Student: The target is an integrase DNA-binding domain-containing protein from Alcanivorax.

Target sequence: MALTSADVRNAEPLKKDYKLRDDKGLYLLVEANGNRTWKFSYRFDGRSKVITLGPCPEVTLAFARQLRDEARELIADGTDPLTRCEKREVFSPSVETFEAVARD

Starting nanobody: EVQLVESGGGLVQPGGSLTLSCAASGFTFSWAAMAWYRQAPGKKRELVAGISSRGKPLYMDSVKGRFTISRDNAKNSVYLQMNSLRAEDTAVYYCAAMDFRSGPGPVYWGQGTLVTVSS

Structure prediction before any mutation:
């Protein structure tokens, strides 16, 4: 079932991490620690993969869907979205830290 | 190092026009989705317009028809053309970049440029 903006706005942290699924592989990961992150799950060359599209609420549902569709277009063209990435960081810094004081 | 440098803010009369520019460096610009956000006093920062790496725009409802986002990959720049400005458009406007390469997808932010629409 596709998400609404209200679903996203009302997604509160619980004792365990949980997912709110949109459509076509997009979901919001709500972590117990309060982090909320847009994820896109897909298959490429017979392998299941997940990429991170960005933090919630800085990335809106509408923008997350646009990023999801962009990644899906790459897959349809035979390009793995992760292959366009030079490197993938396993580090997951706090989203509020980036939002509040981002300087680079 | 990622850098996003906004320019073009200023004081403008209601009904006027203004063009914001954002010069980007430190990442593969053509692979990134770009966006403009704004933050008015006492309000949360909100998305104004986004543009995919392939140039597909998205706008918040209150700016549709008045604002146009565009990008120039040759100049590593994203633009926001603001027409028919209103007092409620007064805010600090921020350029933002989304780069799949960064793993968890951190949002890179510029320093902001102030737009004031005087009544």
């Amino acid at each position: 079932m596709a998400l609404t903006s209200a679903d996203v706005r009302n997604a509160e942290p619980l004792k365990k991490d949980y997912k709110l699924r949109d459509d076509k592989g997009l979901y919001l990961l709500v972590e117990a620690n309060g982090n909320r992150t847009w994820k896109f799950s897909y298959r490429f060359d017979g392998r299941s993969k997940v990429i991170t599209l960005g933090p919630c609420p800085e990335v809106t549902l509408a923008f997350a869907r646009q990023l999801r569709d962009e990644a899906r277009e790459l897959i349809a063209d035979g390009t793995d979205p992760l292959t366009r990435c030079e490197k993938r960081e396993v580090f997951s810094p706090s989203v509020e830290t980036f939002e509040a004081v981002a300087r680079d | 190092e990622v850098q996003l440098v906004e320019s073009g803010g200023g004081l403008v009369q209601p009904g006027g026009s203004l063009t914001l520019s954002c010069a980007a460096s430190g990442f593969t610009f053509s692979w990134a989705a770009m966006a403009w956000y704004r933050q008015a006093p006492g309000k949360k920062r909100e998305l104004v317009a986004g543009i995919s790496s392939r140039g597909k725009p998205l706008y918040m409802d209150s700016v549709k028809g008045r604002f146009t986002i565009s990008r120039d990959n040759a100049k590593n720049s994203v633009y926001l053309q603001m027409n028919s400005l209103r007092a409620e458009d007064t805010a600090v406007y921020y350029c933002a970049a989304m780069d799949f390469r960064s793993g968890p997808g951190p949002v890179y932010w510029g320093q902001g440029t102030l737009v004031t629409v005087s009544s």

None of these binders has been made or tested, so all structures and outcomes are predictions. What comes of changing the nanobody's tryptophan 31 to glutamine and serine 102 to arginine?

Tutor: Computed binding stays about level, so the starting design remains the current lead. In CDR1, Trp31 rests against the target's Thr83 and Arg84, while Gln31 keeps only Arg84 in a shifted pose. Position 102, in CDR3, has no steady contact either way.

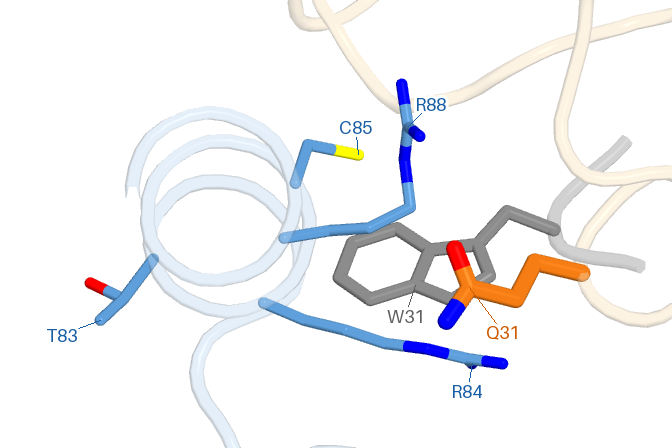
Tryptophan 31 to glutamine near target Thr83 and Arg84, with the old side chain gray, the new one orange and target residues blue. These views use one predicted model apiece and draw its polar contacts as dashes; the text goes by what most predictions agree on, which may be fewer bonds.

Student: What about tryptophan 31 to aspartate with glycine 105 to serine?

Tutor: The pair is predicted to be tolerated, without gain, and is not kept. Asp31 lets go of the target, and CDR3 position 105 stops grazing target Thr52 and Pro55. As the pose moves, binder Val107 leaves Pro55 but binder Met98 reaches target Leu67, perhaps compensating.

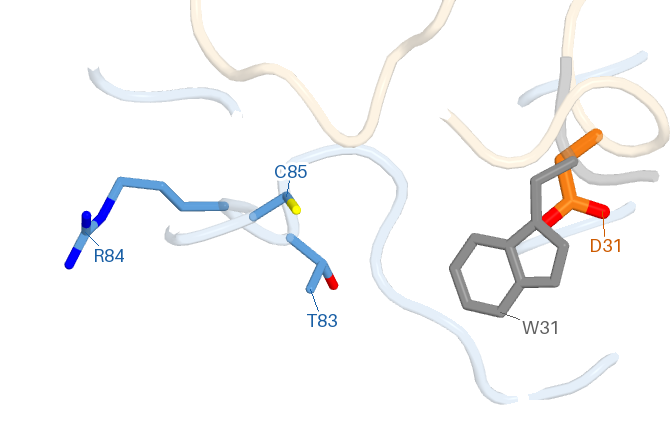
Tryptophan 31 to aspartate, with target Thr83, Arg84 and Cys85.

Student: And serine 30 to aspartate with isoleucine 51 to leucine?

Tutor: Computed binding hardly moves, and the current lead stands. CDR1 position 30 loses a faint contact with target Arg84. In CDR2, Leu51 only brushes target Phe63 and Gln66, as isoleucine does.

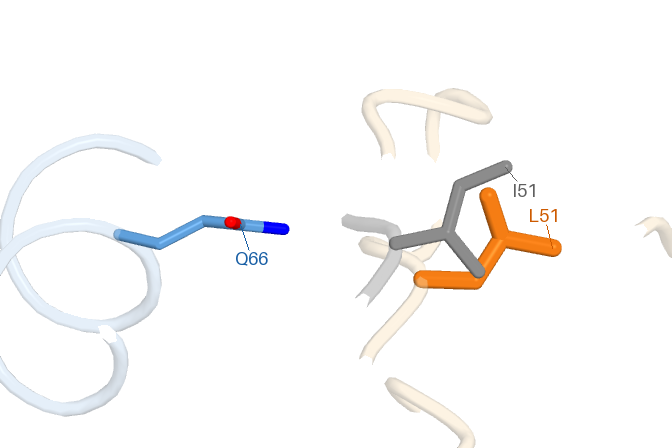
Isoleucine 51 to leucine, beside target Gln66.

Student: How does lysine 56 to tyrosine fare?

Tutor: It is expected to hurt, so lysine stays. The backbone of Lys56, in CDR2, hydrogen-bonds to target Gln66. The tyrosine variant cannot be placed reliably, leaving the cause unclear.

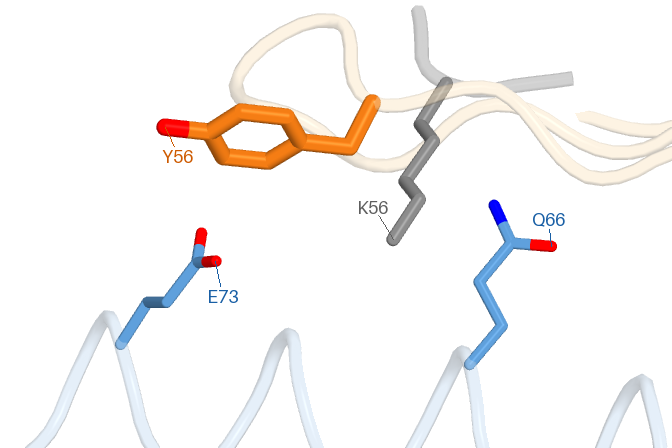
Lysine 56 to tyrosine, with target Gln66 and Glu73.

Student: What about tryptophan 31 to tyrosine?

Tutor: It is predicted to be tolerated, but no better, and is set aside. Tyr31 keeps target Arg84 and loses Thr83. The pose shifts, bringing binder Met98 onto target Leu67 and binder Ser52 off target Gln66. With such different replacements accepted, position 31 seems undemanding.

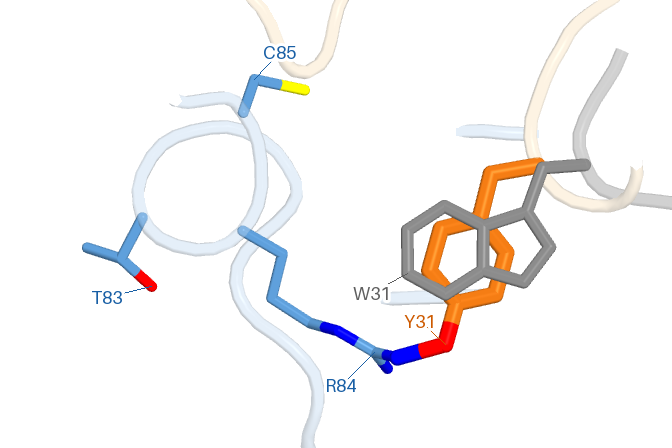
Tryptophan 31 to tyrosine, near target Thr83, Arg84 and Cys85.

Student: And leucine 58 to glutamine?

Tutor: Computed binding goes down, so leucine is retained. Leu58, in CDR2, lies against Ala62 and Gln66 on a target helix. A polar amide may suit that surface less well, though the variant has no dependable pose to confirm this.

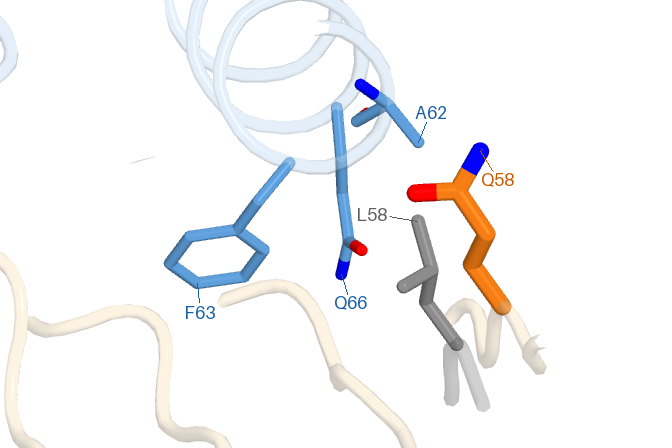
Leucine 58 to glutamine, with target Ala62, Phe63 and Gln66.

Student: What does proline 104 to histidine do?

Tutor: Computed binding goes up sharply, making this the current lead. In CDR3, Pro104 skims target Thr37 and Thr52, and His104 skims only Thr52. The gains lie elsewhere: in a shifted pose, binder Arg101 meets target Leu74 and hydrogen-bonds to the backbones of Pro81 and Thr83. Removing proline's rigid ring may let the loop settle differently.

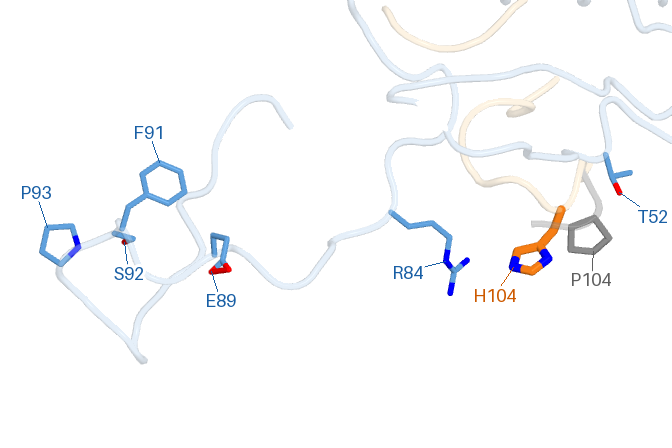
Proline 104 to histidine, near target Thr52, Arg84 and Phe91.

Student: How about phenylalanine 100 to tyrosine?

Tutor: That is computed to be unfavorable and is dropped. Phe100, in CDR3, sits against target Leu53, Leu67 and Glu70. Tyrosine keeps both leucines and trades Glu70 for target Ile51 and Arg84, while binder Arg101 loses target Leu74 and Pro81. The added hydroxyl may fit poorly in this largely nonpolar site.

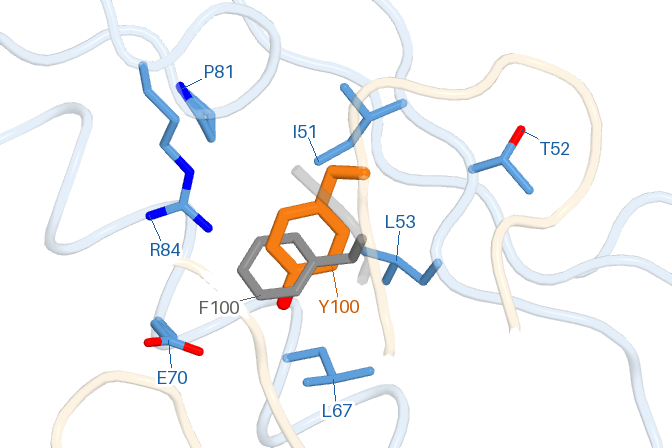
Phenylalanine 100 to tyrosine, among target Ile51, Leu53, Leu67 and Arg84.

Student: And arginine 101 to phenylalanine?

Tutor: It is predicted to be very damaging, so arginine stays. The ring contacts target Leu74, Pro81, Arg84 and Cys85, but this CDR3 position loses its hydrogen bonds to target Asp80, Pro81 and Thr83. The pose shifts, and binder Gly103 and Gly105 lose their backbone bonds to target Thr52. Nonpolar contact apparently cannot replace that network.

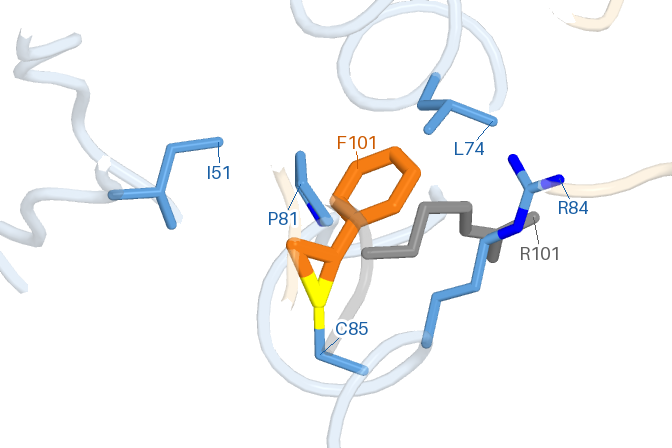
Arginine 101 to phenylalanine near target Leu74 and Pro81, with the old binder laid onto the new pose.

Student: What happens with glycine 105 to tryptophan?

Tutor: Computed binding goes down steeply, and the change is rejected. In the current lead, Gly105 pairs backbone to backbone with Thr52 on a target strand. Trp105 merely grazes target Leu53, and binder Gly103 also loses its Thr52 bond. Serine is tolerated in the earlier paired trial, so the trouble may be bulk in the loop's present arrangement.

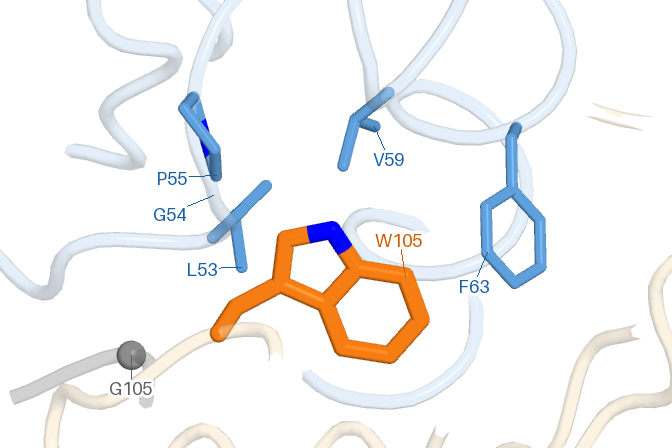
Glycine 105 to tryptophan near target Leu53 and Pro55, with the old binder laid onto the new pose.

Student: And arginine 54 to valine?

Tutor: This is predicted to diminish binding greatly and is not kept. Arg54, in CDR2, forms salt bridges with Glu73 and Asp77 on the target helix. Short, uncharged valine makes no steady contact, and the pose moves. That acidic patch appears to need a long, positive partner.

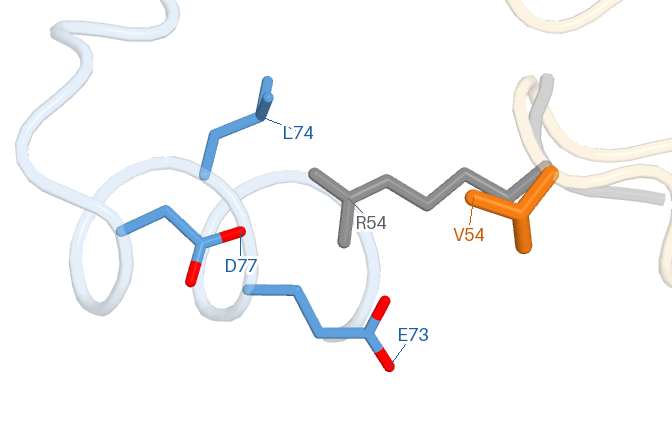
Arginine 54 to valine, with target Glu73, Leu74 and Asp77.

Student: What about serine 52 to leucine with valine 107 to leucine?

Tutor: Together they are predicted to boost binding, and the variant becomes the current lead. In CDR2, Ser52 meets only target Gln66, whereas Leu52 also covers Phe63, Leu67 and Glu70. In CDR3, Leu107 keeps target Pro55 and adds Glu58. Larger nonpolar side chains probably fill the space better, though neither change can be credited alone.

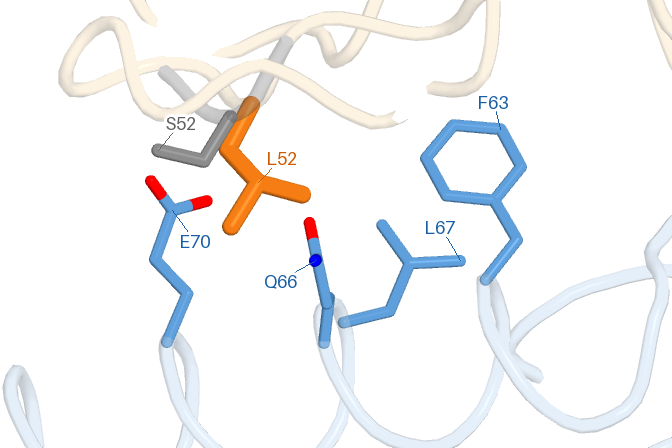
Serine 52 to leucine, with target Phe63, Gln66, Leu67 and Glu70.

Student: How does aspartate 99 to leucine fare?

Tutor: It is expected to help and joins the current lead. Asp99, in CDR3, has no steady contact, and Leu99 only brushes target Thr52, so the effect may be indirect. In the shifted pose, binder Phe100 trades target Leu67 for Pro81, and binder Arg101 pairs with the backbone of target Thr52.

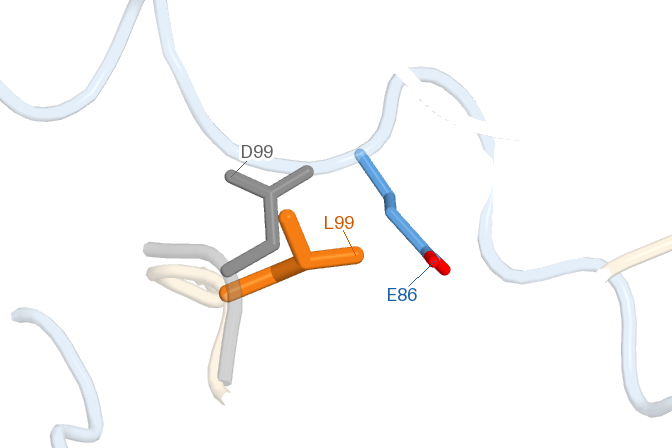
Aspartate 99 to leucine near target Glu86, with the old binder laid onto the new pose.

Student: And serine 53 to threonine with leucine 99 to isoleucine?

Tutor: The pair is computed to be unfavorable, so neither is kept. Thr53, in CDR2, preserves serine's hydrogen bonds to target Glu70 and also leans on it, while Ile99 contacts target Glu86 instead of Thr52. These contacts do not explain the decline or show which change is responsible.

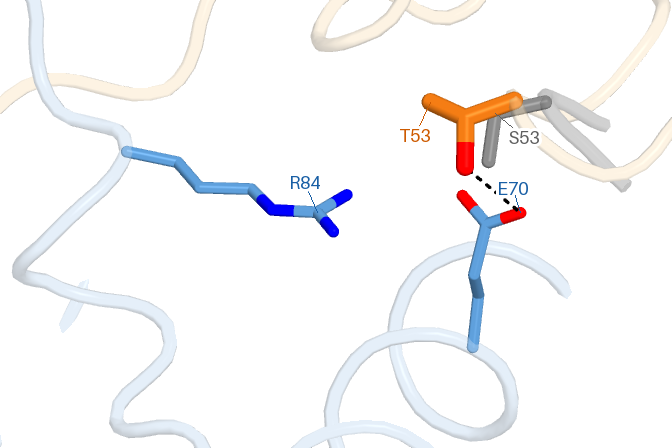
Serine 53 to threonine, with target Glu70 and Arg84.

Student: What about arginine 101 to leucine with histidine 104 to valine?

Tutor: Computed binding goes down, and the current lead stands. Leu101 touches target Cys85 but lacks the backbone bond to Thr52, which Val104 still only skims. The lost bond may matter, but the two changes cannot be separated.

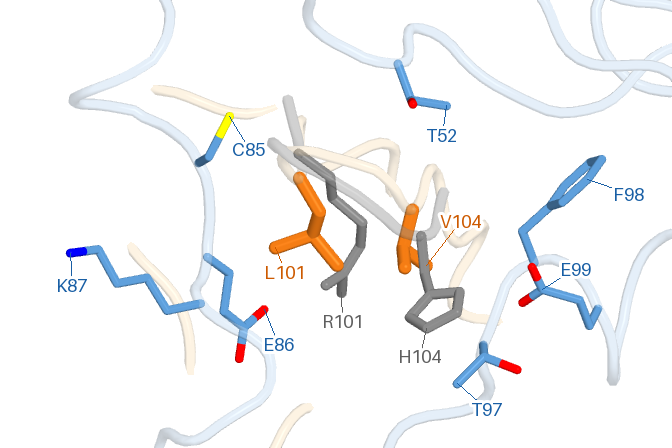
Arginine 101 to leucine and histidine 104 to valine, near target Thr52, Cys85 and Glu86.

Student: And leucine 107 to lysine?

Tutor: It is expected to hurt, so leucine stays. Leu107 rests on target Pro55 and Glu58, whereas Lys107, in a shifted pose, only grazes the target's Val101. No salt bridge to Glu58 appears, suggesting that nonpolar contact is more useful here than charge.

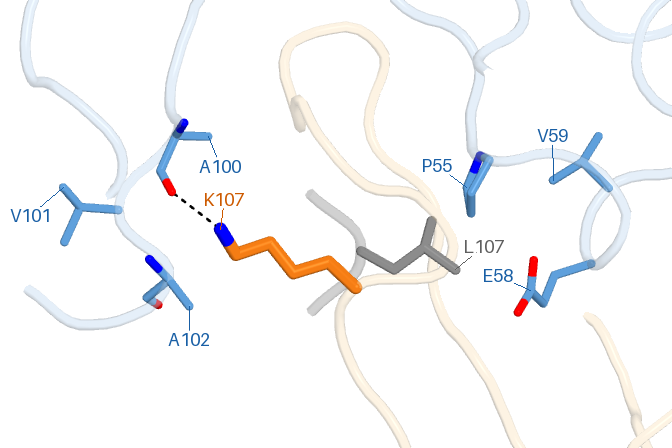
Leucine 107 to lysine, with target Pro55, Glu58 and Val101.

Student: Which variant ranks highest overall?

Tutor: The one combining serine 52 to leucine, aspartate 99 to leucine, proline 104 to histidine and valine 107 to leucine. Its computed binding is far above the start's, and its interface is predicted with confidence.

Its sequence: EVQLVESGGGLVQPGGSLTLSCAASGFTFSWAAMAWYRQAPGKKRELVAGILSRGKPLYMDSVKGRFTISRDNAKNSVYLQMNSLRAEDTAVYYCAAMLFRSGHGPLYWGQGTLVTVSS

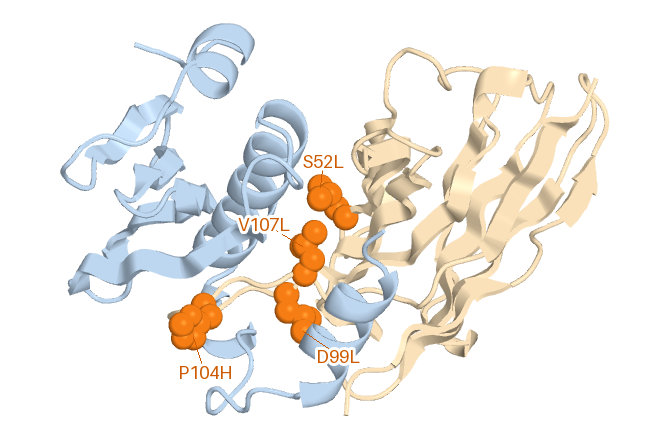
The whole final complex, with the target pale blue, the binder pale orange and side chains that differ from the start as orange spheres.

Student: So what does this target want from a binder?

Tutor: Along the target helix, the predictions favor nonpolar cover around Phe63, supplied by binder Ala35, Leu47, Leu52, Leu58 and Met98. The helix's acidic stretch suits polar partners: binder Ser53 hydrogen-bonds to target Glu70, and binder Arg54 bridges target Glu73 and Asp77. Framework Tyr37 adds a hydrogen bond to the backbone of target Glu58.

In CDR3, they favor phenylalanine at 100 against target Ile51 and Leu53, arginine at 101, histidine over proline at 104, and leucines at 99 and 107, with the loop's backbone bonded to target Thr52. Binder position 31 looks permissive. The predictions argue against tyrosine at 56 or 100, glutamine at 58, bulk at 105, lysine at 107, and nonpolar replacements for Arg54 or Arg101.